A tryptophan on one of the target's helices sits at the middle of this site, with aromatic and aliphatic side chains around it and charged loops at the rim. The target is a thiosulfate sulfurtransferase from Actinomycetes, and the binder is a 69-residue minibinder. All structures and binding changes here are computed predictions, not measurements.

Target sequence: MARSDVLVSADWAESNLSNPEAANIVFVEVDEDTSAYDDGHIPGAIKLDWRTDLQDPVKRDFVDAQQFSKLLSDRGISNDDTVVLYGGNNNWFAAYAYWYFKLYGHEKVKLLDGGRKKWELDGRPLSTDTVTRPATSYSAARRTMPSVHSVTR

Starting binder: DFEVDFKGAKNIDELREAVMKQMDKAFKRYDELYEKNGGDDDDPLFRLLLDLDAILDAYLEQKEKIENQ

Computed backbone of the complex, before any changes:
């Protein structure tokens, strides 16, 4: 895994704010307390709540593929989108979300170097708008391990 | 090197518990490296992502083994 596969700079992210739709880029803020999103987020970013969106409180278990598909569909993420994750606590919650994207086969997932803190300290653009994206038909896939006896479909 | 092995997990519940423990370990290492790294030669975040990928690969390998038994 190369660094450029999974990390993007704040300069790169800012340069993509003016035309993210053309590049299929979705910024996603992941926090434990999403009141931070309401106080200021990267323009166009949607939010994920680490506790309520990425935890199954009934099963005390990972959210399953169907739950993940519904979550991303409702948030307007498509299977071919490049997802740029960022958040508070030094990207702690964003890195947790990264694992879910990889678990369910979303390979075009990256983290913003420096997270929300660097973005704010640099004085980069922030929005307080509530972002709503049209629902999509996201299909989460379970990654399959490569096998010596590969069974391909 | 971050070594991950879940071959001791005999069922899905044990495997999920083992994964959660290993993720806690990876994030604790991240927090420690981040605090230590005040002018660093390492990238704590990239190292965390490498650890998370290793956990994922080990999880999927053992999960497939359990589901095929």
């Amino acid at each position: 895994m190369a660094r450029s596969d999974v990390l993007v700079s704040a300069d790169w992210a800012e340069s993509n704010l003016s035309n993210p739709e053309a590049a299929n880029i979705v910024f996603v803020e992941v926090d434990e307390d999403t009141s931070a999103y309401d106080d200021g987020h990267i323009p166009g970013a949607i939010k994920l709540d680490w506790r309520t969106d990425l935890q199954d409180p009934v099963k005390r278990d990972f959210v399953d593929a169907q739950q993940f598909s519904k979550l991303l569909s409702d948030r307007g993420i498509s299977n071919d989108d490049t997802v740029v994750l960022y958040g508070g606590n030094n990207n702690w919650f964003a890195a947790y979300a990264y694992w879910y994207f990889k678990l369910y086969g979303h390979e075009k997932v990256k983290l913003l170097d420096g997270g929300r803190k660097k973005w704010e300290l640099d004085g980069r653009p922030l929005s307080t708008d509530t972002v709503t994206r049209p629902a999509t038909s996201y299909s989460a896939a379970r990654r399959t391990m490569p096998s010596v006896h590969s069974v391909t479909r | 090197d971050f070594e991950v092995d879940f071959k001791g997990a005999k069922n899905i519940d044990e495997l999920r518990e083992a994964v959660m423990k290993q993720m806690d370990k990876a994030f604790k290492r991240y927090d420690e490296l981040y605090e230590k790294n005040g002018g660093d030669d390492d990238d704590p975040l990239f190292r965390l992502l490498l650890d998370l990928d290793a956990i994922l690969d080990a999880y999927l390998e053992q999960k497939e083994k359990i589901e095929n038994q």

The binder's first helix lays V19, M23 and F27 across the target's F62, W92, Y96 and W99. Its second runs from the target's N-terminus, past W99, to R142.

The first candidate carries M20R, D57N and L60R. Binder M20 rests on target F62, L60 lies against target R143, and D57 grazes that arginine. With these applied, predicted binding stays flat. The pose shifts, and R60 hydrogen-bonds to the target's K102 backbone while R20 and N57 find no steady partner, so gains may offset losses. The starting design remains the baseline.

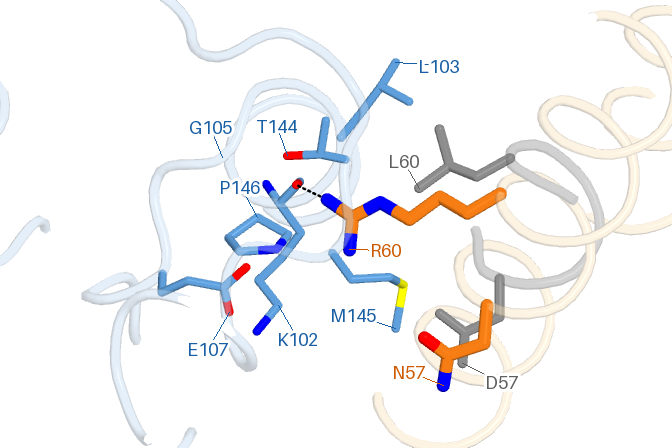
L60R and D57N near target K102, T144 and M145, with old side chains gray, new ones orange and target residues blue. Each close-up shows one of several predicted models, with close polar atoms joined by dashes; the text follows the consensus of the predictions, so the two can differ.

Next come Y34A, at a tyrosine hydrogen-bonded to target N90, and L52I, at a leucine against target A95 and W99. The modeled complex suggests that the pair leaves binding much the same. A34 lets go of N90, while I52 keeps both partners and adds target Y98. The tyrosine's hydrogen bond looks dispensable.

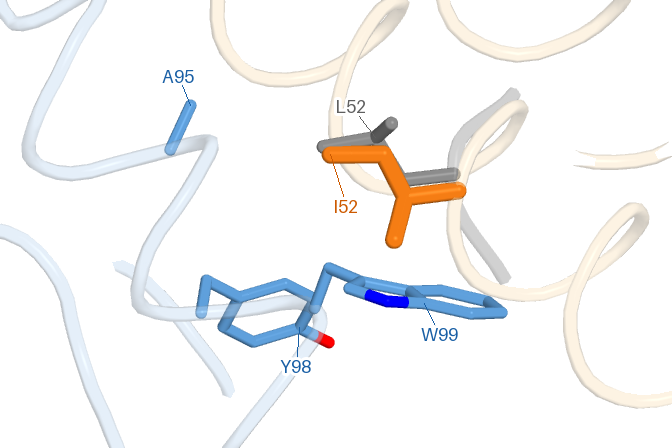
L52I beside target A95, Y98 and W99.

F27M, L49I and L60Q come together. F27 sits among target W92, A95 and Y96, L49 among V6, Y98 and L111, and L60 on R143. For predicted binding, the set is severely detrimental. No reliable pose emerges, so I can only suspect that reshaping two central hydrophobic residues spoils the fit.

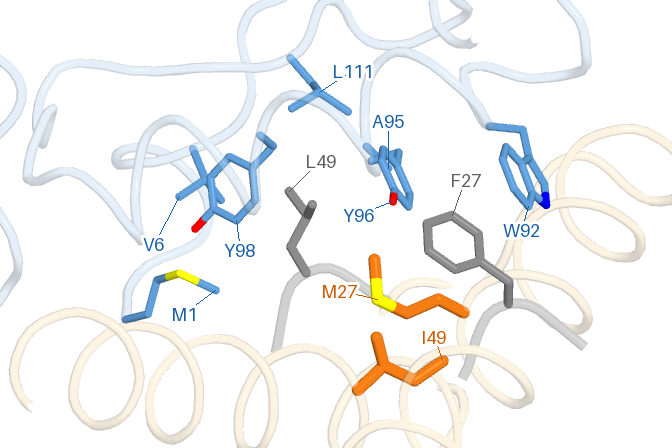
L49I and F27M laid onto the earlier pose, near target V6, W92, Y96 and Y98.

In E35A, D42S and K63L, the two acids have no lasting target contact, and K63 sits close to target R142, positive against positive. Here's what the trio does: it raises predicted affinity. S42 hydrogen-bonds to target R3 and D113, and L63 settles against R142, as does binder L60. Both the new bonds and the relief of repulsion could contribute. All three substitutions enter the baseline.

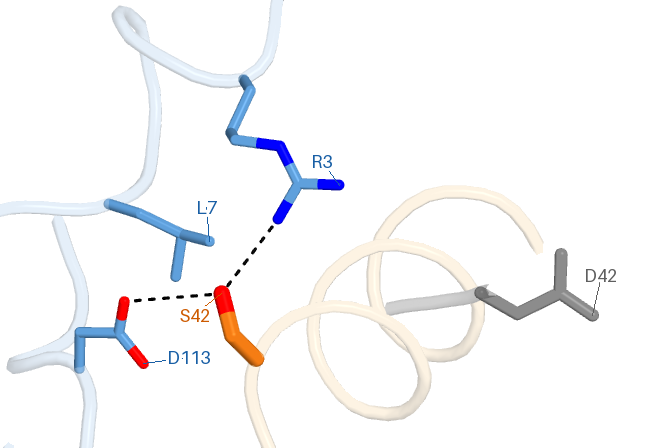
D42S by target R3 and D113, with the old binder laid onto the new pose.

D41V replaces an acid near target D113, and L56F a leucine touching target W99, K102, L103 and R143. If they are introduced, binding is expected to weaken. V41 meets target N90, but F56 loses R143, and binder D53 and Y59 lose packing against target aromatics. The ring may crowd its neighbors.

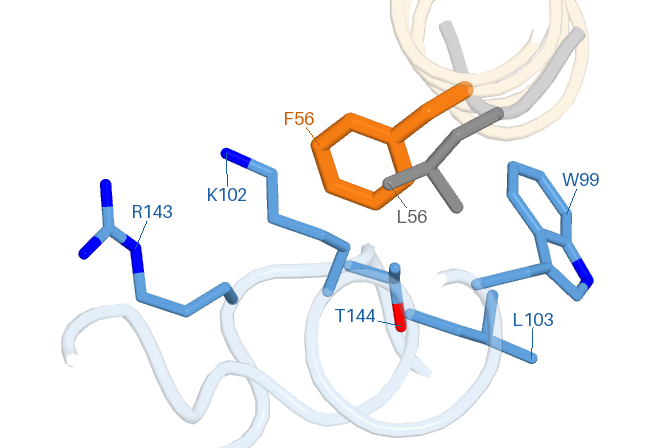
L56F among target W99, K102, L103 and R143.

D43A acts on a salt bridge to target R3, and E61W on a glancing contact with target M145. I'd call the pair neutral for predicted binding. A43 only brushes R3, while W61 reaches target V148, possibly an even trade between the two ends of the interface.

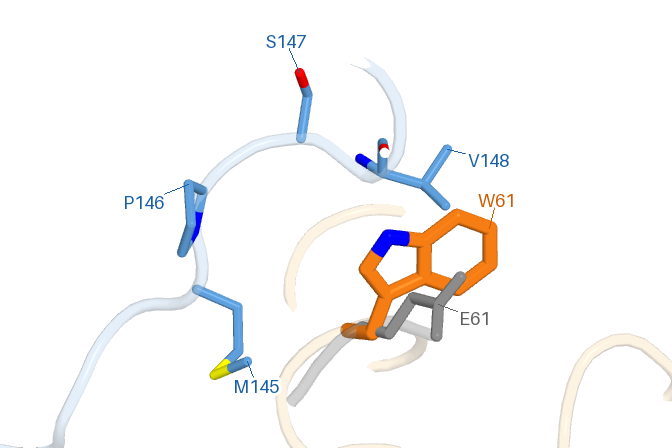
E61W alongside target M145 through V148.

Now take V19Y, L49F and I55W. V19 touches target F62 and W99, I55 also touches W99, and L49 occupies the V6, Y98 and L111 patch. If these are applied, computed binding drops sharply. Y19 hydrogen-bonds to W99 but leaves F62, F49 exchanges L111 for target M1, and W55 holds nothing steadily. Three larger rings probably exceed the room available.

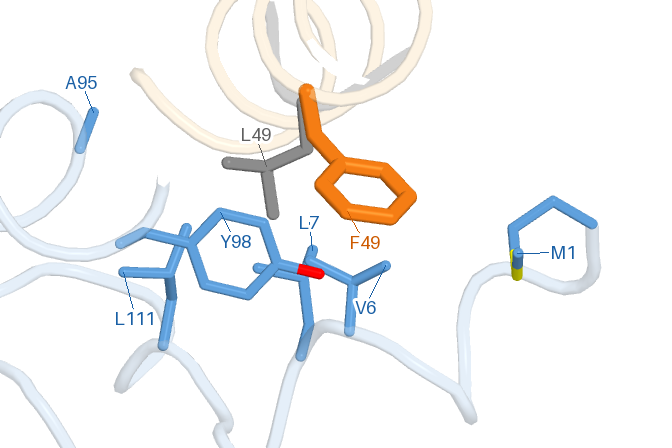
L49F with target M1, V6, Y98 and L111.

Another candidate pairs R16E, at an arginine that salt-bridges target D61 and leans on F62, with L49D in that same hydrophobic patch. The model suggests that they greatly loosen binding. The binder docks differently, with E16 paired to target R143 and D49 out of steady contact. The old pose would presumably set acid against acid and bury a carboxylate, both costly.

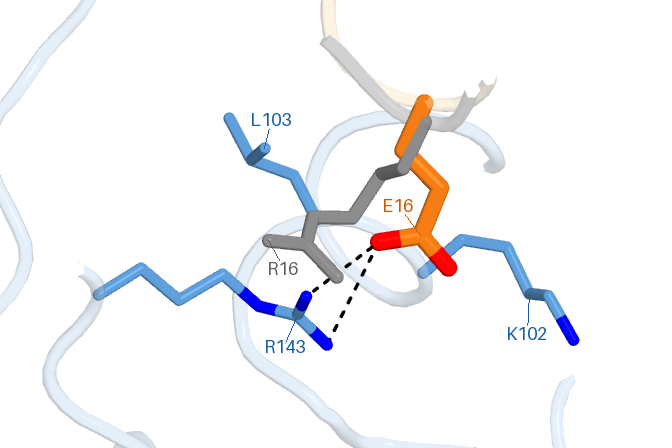
R16E near target K102 and R143, with the old binder laid onto the new pose.

R16E returns with F27L and F46Q. The original residues contact, respectively, the target's D61 and F62, its W92, A95 and Y96, and its A2, R3 and V6. For modeled binding, the combination is strongly detrimental. E16 retains only F62, L27 only W92 and Q46 only R3, and binder D43 loses its salt bridge. With several anchors eroded at once, I can't single one out.

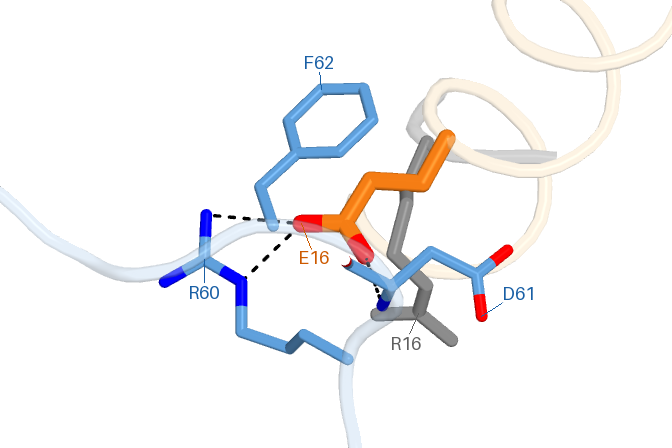
R16E facing target R60, D61 and F62.

L56W and L63Y replace the leucines at the target's W99, K102 and L103 patch and at its R142. With both introduced, predicted binding weakens. W56 hydrogen-bonds to the K102 backbone but leaves W99, and Y63 hydrogen-bonds to R142. Binder D53 and Y59 lose the same packing as in the L56F candidate, again suggesting that a ring at 56 disturbs its surroundings.

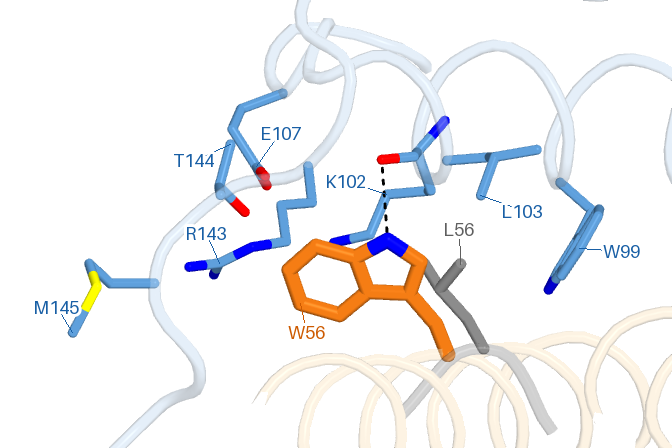
L56W amid target W99, K102, L103 and T144.

Y34I and L50Q alter the tyrosine bonded to target N90 and a leucine lying on target M1. I'd call this pair a predicted winner. I34 and Q50 keep those partners, while binder Y30 and D41 gain packing on N90 and D41 also hydrogen-bonds to it. A snugger fit around that asparagine may be the reason, though glutamine could also suit the target's N-terminus. Both substitutions join the baseline.

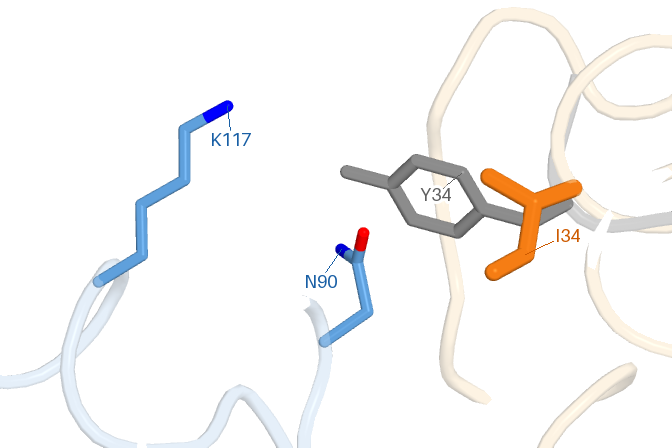
Y34I next to target N90 and K117.

Then come R16W, S42N and L48E. R16 pairs with target D61, S42 bonds to target R3 and D113, and L48 skims target A95. When these are applied, computed binding goes down. W16 spreads over target F62, W99 and P146 without the salt bridge, N42 bonds only to R3, and E48 stays marginal. The added hydrophobic contact apparently fails to repay the lost polar ones.

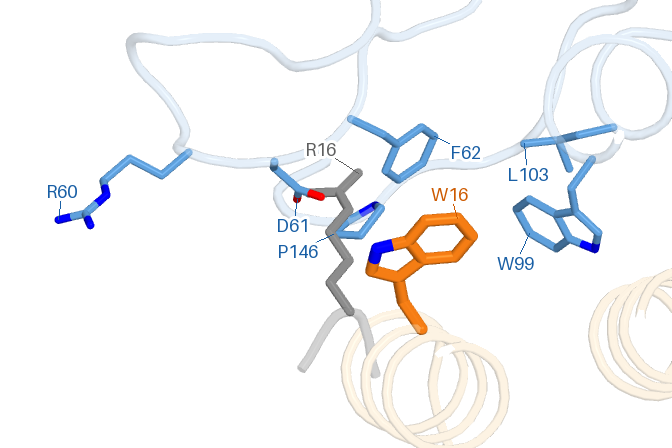
R16W with target D61, F62, W99 and P146.

M23L, Y59E and E64I change a methionine on target Y96 and W99, a tyrosine on target F62, W99 and L103, and a glutamate just reaching target T144 and M145. The modeled complex suggests essentially unchanged binding. L23 covers F62 and W99, E59 turns to M145, and I64 remains peripheral. Y59 seems less important than its contacts imply, unless L23 compensates.

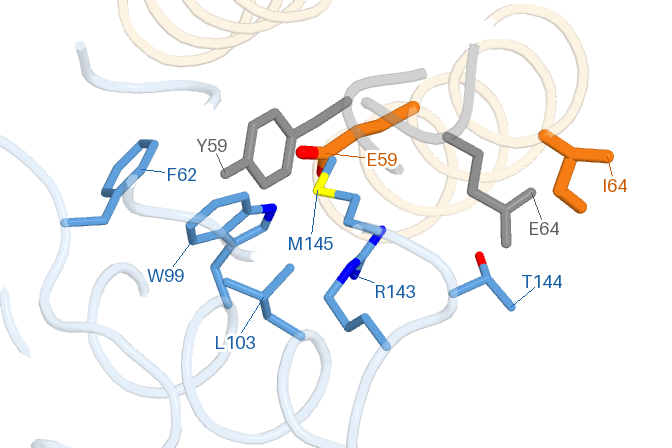
Y59E and E64I near target F62, W99, T144 and M145.

F27H, L48A and E67D affect the ring against target W92 and Y96, the light touch on target A95, and a salt bridge to target R142. The set is predicted to be very detrimental to binding. There is no trustworthy pose to explain why, but a polar histidine plausibly suits that aromatic patch poorly.

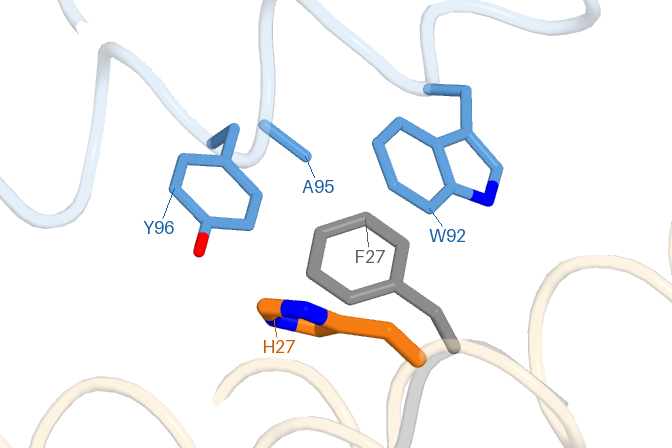
F27H laid onto the earlier pose, by target W92, A95 and Y96.

With D41S, L56K and E64D, the outgoing residues are an aspartate bonded to target N90, the leucine beside target W99, and the peripheral glutamate. If these are introduced, binding is expected to stay about the same. S41 still touches N90, D64 loses contact, and K56 lies along target W99, K102 and L103, its methylenes probably standing in for leucine.

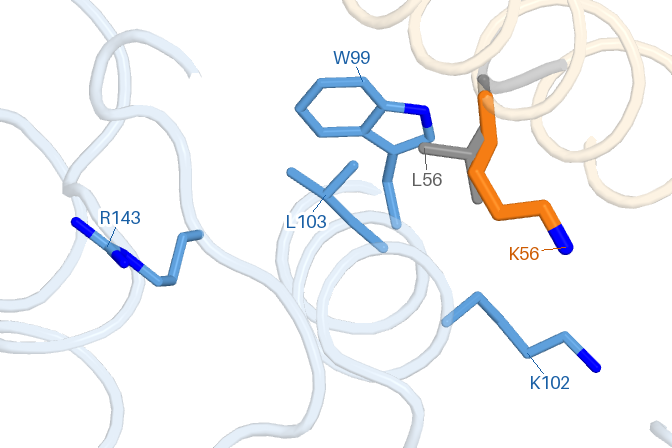
L56K beside target W99, K102 and L103.

M20Y, L52N and L63P replace residues resting on the target's F62, its A95 and W99, and its R142, respectively. I'd call this a heavy loser for predicted binding. The model cannot place the binder with confidence. Proline may disrupt the second helix, and asparagine would bring a polar amide into the hydrophobic center.

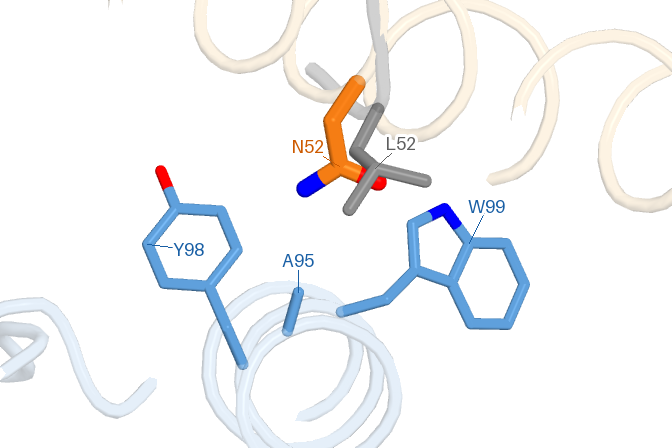
L52N laid onto the earlier pose, near target A95, Y98 and W99.

M20R and L56A revisit the methionine on target F62 and the leucine spanning target W99, K102, L103 and R143. Here's what they do: they leave predicted affinity about where it was. R20 stays on F62 and A56 keeps only L103, while binder L48, L52 and L60 pick up packing that may make up the difference.

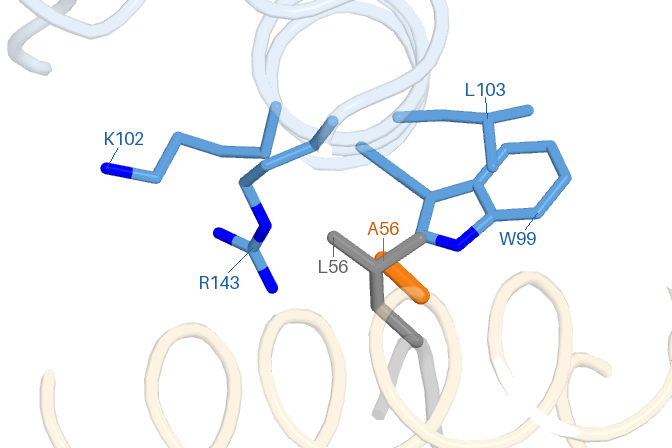
L56A with target W99, K102, L103 and R143.

The best design carries Y34I, E35A, D42S, L50Q and K63L. Its interface is confidently modeled, and it is predicted to bind better than the start.

Final binder: DFEVDFKGAKNIDELREAVMKQMDKAFKRYDELIAKNGGDDSDPLFRLLQDLDAILDAYLEQLEKIENQ

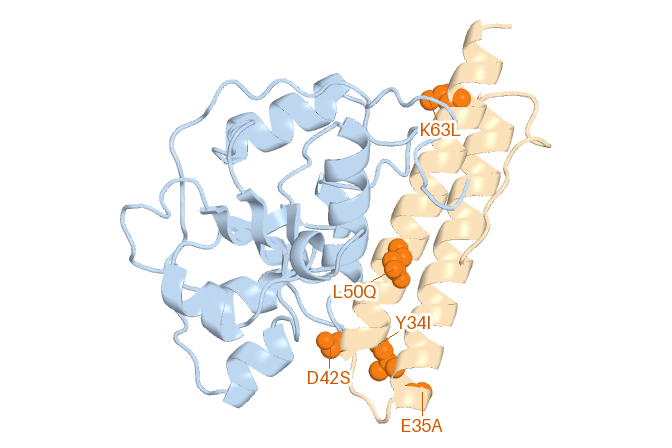
The final complex, with the target pale blue, the binder pale orange and the side chains that differ from the start as orange spheres.

The predictions favor a hydrophobic center of the right size. That means phenylalanine at binder 27 against target W92 and Y96, leucine at 49 against target V6, Y98 and L111, and leucine or isoleucine at 52 beside target W99. Every candidate altering 27 or 49 fares far worse, though always alongside other substitutions. Binder 56 accepts leucine, lysine or alanine, whereas both candidates with a ring there lose ground.

At the rim, the predictions favor arginine at binder 16 for target D61, serine at 42 for target R3 and D113, and leucine at 63 beside target R142, along with I34 and Q50 as a pair. None of these is tested alone. They argue against extra aromatic bulk or polar groups in the center, an acid facing target D61, and proline in the second helix.